The target was a DeoR family transcriptional regulator from Gammaproteobacteria.

Target sequence: MLKATRQDALLRQLESAGSIGAAEAAEHLGVSEDTVRRDLRELEAAGTLQRVHGGAIPRATPPASYAQRARAAQPGKDSIAQRAAALACDGQLLFLDGGSTALNVARSLSPALHATVVTNAPAVAALLIDHPGVTVYLAGGELNKDLGVTLGSDTTRFLGSFRADISFIGVCALDPDAGLTIPSPQELATKRLMISQSTLVVALADARKLGHAFPYVVAPADAVTDLVTDSEAPKQQLAAYRRLGINIHQ

Starting minibinder: MPSQRDIAWQAKQLYEAVRDALARGGSPEEVEAQKERLRELWAQADPDHRYVRSKRAQVKRVLAQ

In silico complex, binder last:
């Protein structure tokens, strides 16, 4: 089979099935597994997919701008936020990340909750002005208007002063093999810091964010303790996260 | 005696230390030393406490590696 024809078949399988298993593809195409791994390496270098252990997954589509995300209604975002907010308990310190899902978590916190929220997202802090029981720390630093968060060494130094019970992390892409990944390096330091400084790491991801990857790795998937997702995430897909020890809330 | 909140926090730190040692090809002695510290800490964990329940699968998985 010609290399170009074989690589086209791999790309079609990726589009239709959402992933490639290297062993299964080799059997289907009548070639060695080494041949498939070489093809996947070439296709990854061309930017058409992301390699993972045992195969490949689609390269994730870059996320919309902050303003676009804030305007777009997304099925399941309210249910994710409500389930995530229900994990918060009195006396806890909570990190809230930026993004529309984390903002919805803040909106969904029980009015009876007595907790501390630490955030680098001004919109989260502003929303919580009206919350009667939550103390808010807002990290300063240079505001990135596209991401809606403060960033930089002063921001991470401030966040590093806290030991959090829970971090609520909005997900650009989460995959059992590729981990938690983002499309640019700008948030690496802050997301890594929030993850490292929290006992429980709650990833907030609708089904569209699962099984994809961007180039910048925030953390391996098993840095996440809990995944809150919507009803659209297939149960078969979620089994891989459970095998990593991740608690699933669907 | 440390609180269950503190046990879960320390377990998170030790879990990551074991993972990091495994990832960088640390000596079997280094990896086992970190695992033993995690086992001793985890023996004090109350299995019904919410933080302990949330961390249990990860602790079990890393100790098995």

Every structure and outcome here was computed, and none was measured in an experiment.

## Design 1: K55T

Binder K55, in helix 3, lay against target L200. Relative to the starting design, K55T was predicted to bind about the same. The shorter threonine only grazed target T199, suggesting that the lysine had added little. The start remained the incumbent.

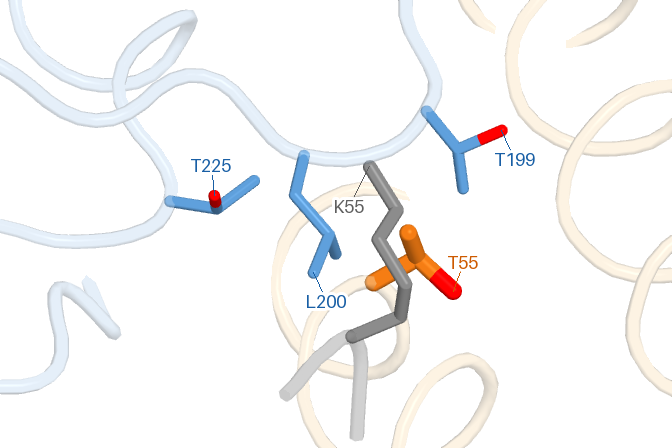
K55T near target T199, L200 and T225, with the old side chain gray, the new one orange and target residues blue. Each close-up shows one of several predicted models, with close polar atoms joined by dashes; the discussion ignores those that don't recur across predictions.

## Design 2: R50V, S54A

In binder helix 3, R50 touched target C89, while S54 met target L200 and made a backbone hydrogen bond to N247. Together, the replacements increased predicted affinity. V50 had no lasting target contact, and A54 kept the serine's contacts, so the reason was unclear. This became the incumbent.

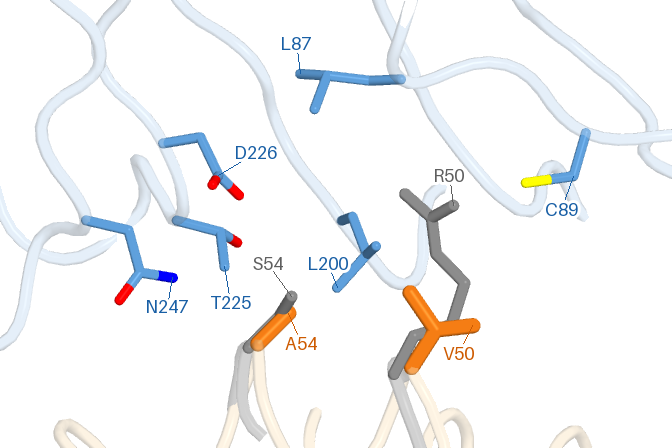
S54A and R50V near target C89, L200 and N247.

## Design 3: A54H

Binder A54 offered only a methyl group to target L200, alongside its backbone bond to N247. According to the prediction, A54H made the binder better at holding the target. Histidine kept both contacts and also packed against and hydrogen-bonded to target D226. Reaching that carboxylate probably explained the gain, and H54 was carried forward.

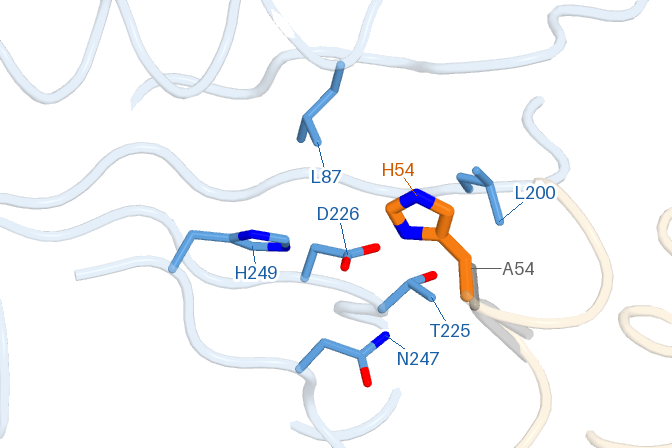
A54H near target L200, D226 and N247.

## Design 4: W9Q, K12Q, Y15H, Q58D

In binder helix 1, W9 covered target R163 and Q197 to T199, K12 hydrogen-bonded to the target backbone at I195 and S198, and Y15 bonded to target D222. In helix 3, Q58 bonded to the target backbone at D222 and V224. Carrying all four replacements, the binder was predicted to be far weaker than the incumbent. It could not be placed reliably on the target, and no single replacement could be blamed. The incumbent stood.

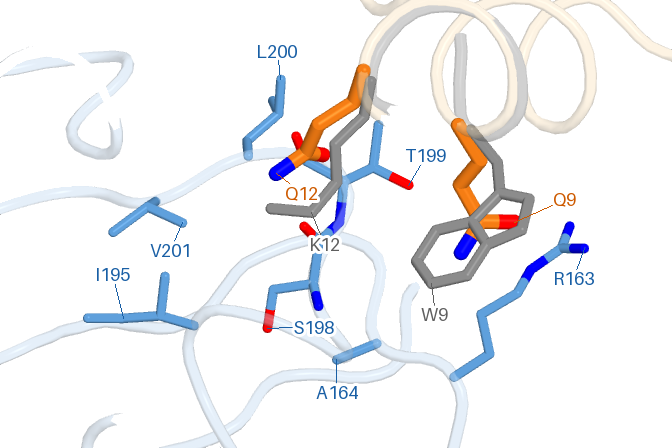
K12Q and W9Q, overlaid on the earlier design's pose, near target R163, I195, S198 and T199.

## Design 5: D6E, K55L

Binder D6, in helix 1, formed a salt bridge with target R163, and binder K55 rested on target L200. Relative to the incumbent, the pair was expected to bind better. Both contacts persisted, and binder Q13 gained a hydrogen bond to the backbone of target S196. Glutamate may have reached the arginine more comfortably, or leucine may have better suited its nonpolar neighbour, but neither was tested alone. Both were kept.

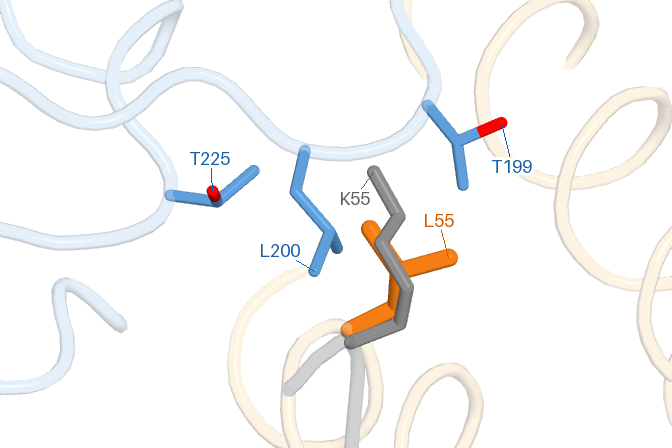
K55L near target T199, L200 and T225.

## Design 6: E16M, A57M

Binder E16, in helix 1, skimmed target I195 and S196, while A57, in helix 3, sat on target G245. The two methionines left computed affinity essentially unaltered. M16 settled against target S196 and M57 stayed on G245, so the added nonpolar bulk apparently offered little. Neither was retained.

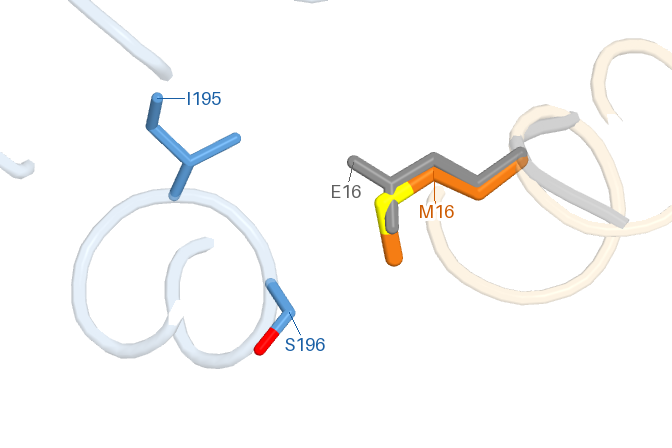
E16M near target I195 and S196.

## Design 7: W9D, Q13H

Binder W9 lay across target R163, Q197 and S198, and Q13, a turn along helix 1, bonded to the backbone of target S196. According to the prediction, the replacements made the binder much worse at holding the target. D9 bonded to target T199 and formed a salt bridge with R163, but binder E6 lost its own bridge, and H13 scarcely reached S196. The new polar contacts probably could not make up for the broad indole ring and the lost bonds. Both replacements were dropped.

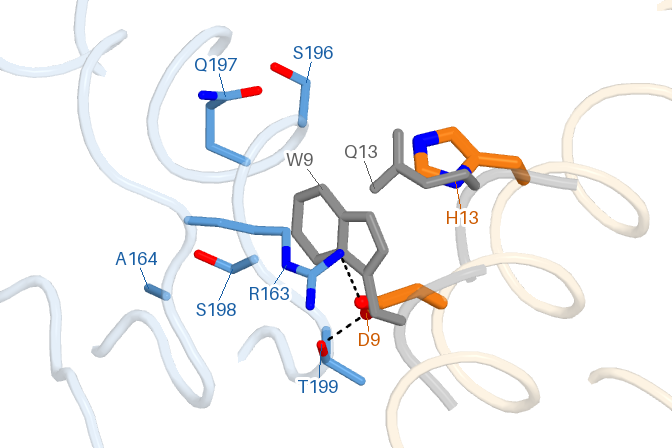
W9D and Q13H near target R163, S196 and T199.

## Design 8: A8L, L55Q

Binder A8, in helix 1, brushed target T199, and binder L55 pressed against target L200. Carrying A8L and L55Q, the binder was modelled as far weaker than the incumbent. The pose shifted, Q55 had no stable target contact, and L8 still only brushed T199. Since lysine and threonine had performed alike at 55, lost packing there may not have been the whole cause; bulk at 8 could also have interfered. The incumbent was unchanged.

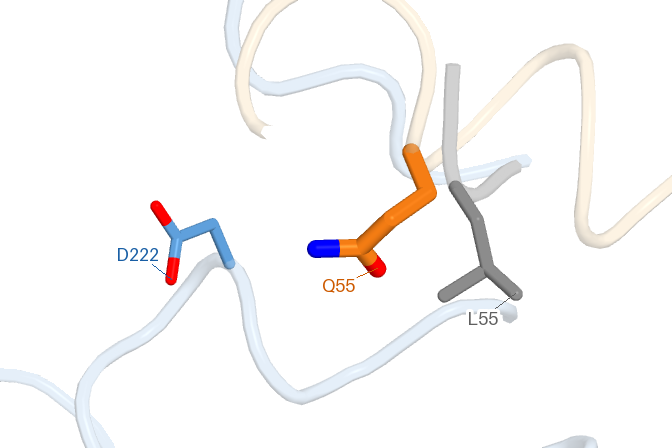
L55Q, with the old binder overlaid on the new pose and target D222 drawn.

## Design 9: E6D, A57E

Binder E6 paired with target R163, and binder A57 touched target G245. Relative to the incumbent, this design was predicted to bind far worse. Both contacts survived, so they did not explain the drop. Undoing the earlier replacement at 6 may have contributed, as may adding a negative charge near acidic target D222. The design was discarded.

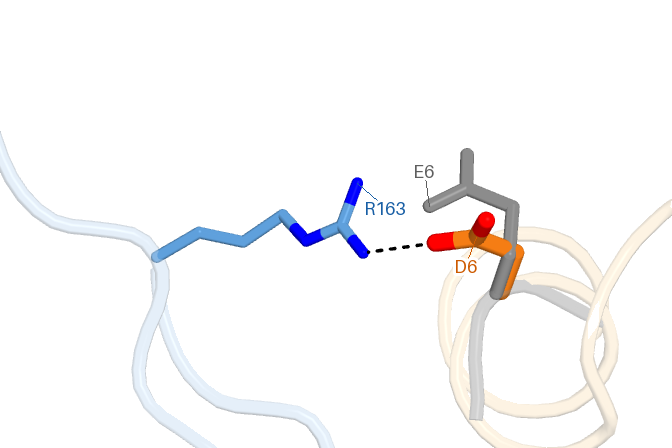
E6D beside target R163.

## Design 10: A57I, R61F

In binder helix 3, A57 met target G245, while R61 formed a salt bridge with target D222 and leaned on L244. The replacements sharply decreased predicted affinity. I57 stayed on G245, but F61 lost the bridge and hardly reached target R243 and L244. Losing the charge pair was a plausible cause, although branched isoleucine may also have fitted poorly. Neither was adopted.

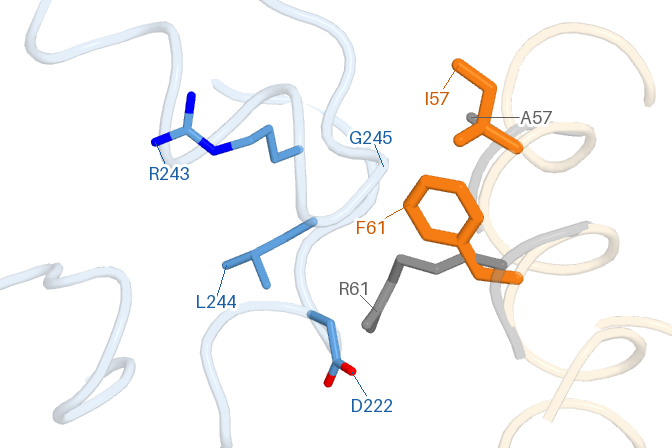
R61F and A57I near target D222, R243, L244 and G245.

## Design 11: W9A, R61L

Binder W9 covered target R163, Q197 and S198, and binder R61 engaged target D222 and L244. According to the prediction, replacing both left the binder far less able to hold the target. No dependable pose emerged. Removing an aromatic surface and a salt bridge probably loosened both helices at once, though their shares could not be separated. The incumbent stayed.

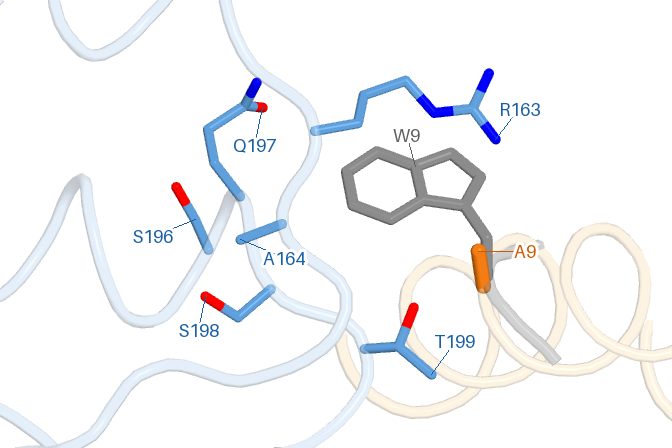
W9A, overlaid on the earlier design's pose, near target R163, Q197 and S198.

## Design 12: R5V, E16Q

Binder R5, early in helix 1, formed a salt bridge with target D165 and bonded to the backbone of G91; binder E16 grazed target I195 and S196. Carrying both replacements, the binder was expected to be about as strong as the incumbent. V5 made only faint contact with D165, as did Q16 with S196. The bridge therefore seemed dispensable, but the pair was not carried forward.

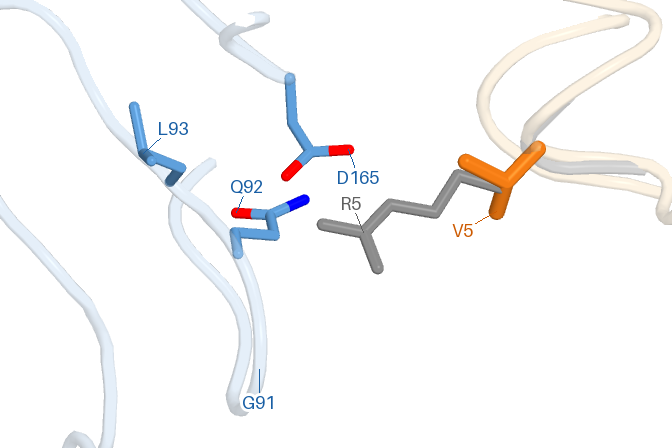
R5V near target G91, Q92 and D165.

## Design 13: K12R, A23R, Y51L, Q58L

In binder helix 1, K12 bonded to the target backbone at I195 and S198, and A23 had no regular partner. In helix 3, Y51 hydrogen-bonded to target Q92 and D165, and Q58 to the target backbone at D222 and V224. Relative to the incumbent, the combination was predicted to bind better.

R12 now bonded to the backbone of target A223, while R23 lay on target P220 and formed a salt bridge with D222. L51 packed against target D165, T199 and L200, and L58 against target D222, T225 and G245. The added charge pair and packing may have outweighed the lost hydrogen bonds, but no replacement was isolated. All four entered the incumbent.

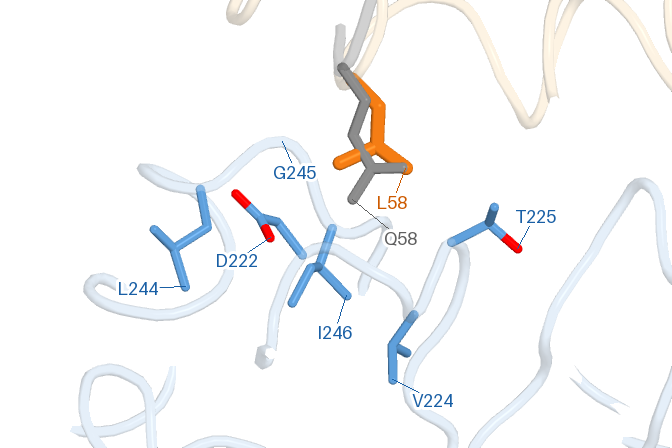
Q58L near target D222, V224, T225 and G245.

## Design 14: Y15E, H54F

Binder Y15 bonded to the backbone of target D222, and binder H54 touched target L200 and bonded to D226 and N247. The replacements greatly decreased modelled affinity. E15 lost steady contact with the target. F54 kept L200 and N247 and reached target L87, but gave up D226. Phenylalanine's ring could not supply histidine's hydrogen bond, and D222 may have repelled the glutamate; either could have caused the loss. Both were set aside.

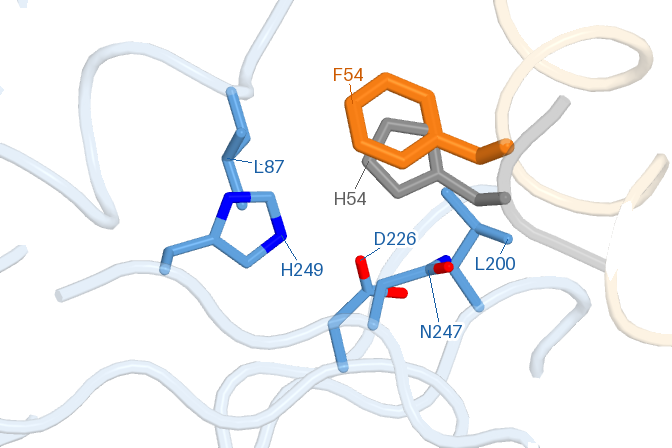
H54F near target L87, L200, D226 and N247.

## Design 15: E16Q, R23Y

Binder E16 lightly touched target I195, and binder R23 contacted target P220 and paired with D222. According to the prediction, the replacements made the binder no better or worse at holding the target. Q16 remained marginal, Y23 found no consistent partner, and binder R19 also lost its bridge to D222. These bridges thus appeared to matter little, and the incumbent was retained.

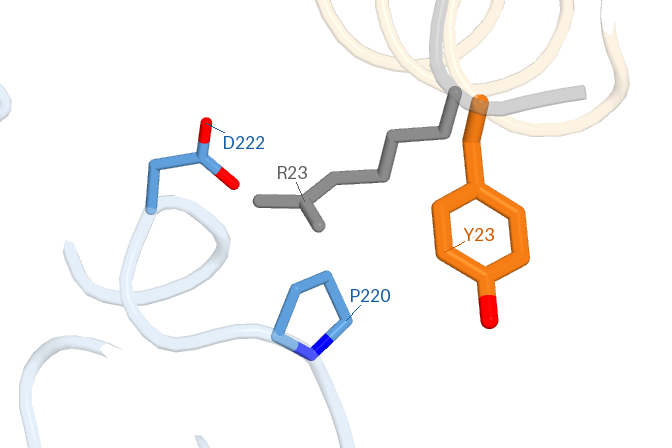
R23Y near target P220 and D222.

## The resulting binder

Design 13 was the overall best, carrying D6E, K12R, A23R, R50V, Y51L, S54H, K55L and Q58L. It was predicted to bind far better than the start, with a confidently modelled interface.

Final sequence: MPSQREIAWQARQLYEAVRDALRRGGSPEEVEAQKERLRELWAQADPDHVLVRHLRALVKRVLAQ

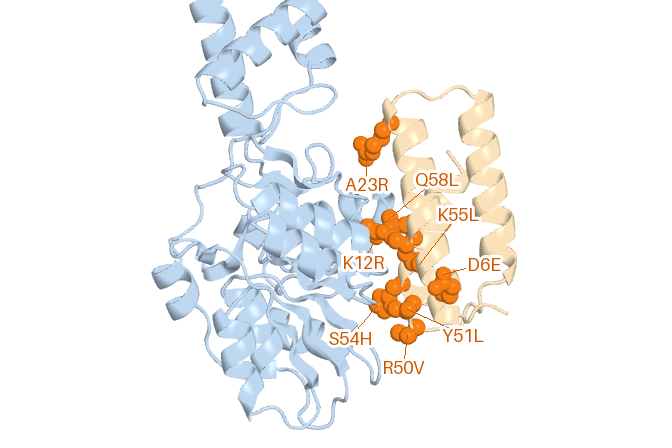
The final complex, with the target pale blue, the binder pale orange and side chains that differ from the start as orange spheres.

## What the predictions favored

On binder helix 1, the predictions favored tryptophan at 9 over target R163, Q197 and S198, glutamate at 6 paired with R163, and a basic residue at 12 and tyrosine at 15 bonding to the target backbone. On helix 3, they favored leucines at 51 and 55 around target L200, leucine at 58 and alanine at 57 against target G245, and arginine at 61 facing target D222. Histidine at 54, bonding to target D226, was the only gain traced to a single replacement; the other preferences rested on combined changes.

Binder positions 5, 16 and 23 tolerated the replacements tried, so not every salt bridge counted. The predictions argued against designs that removed W9 or R61, paired a bulkier residue at 8 with glutamine at 55, or placed an acid at 15, 57 or 58, near the target's acidic D222 loop.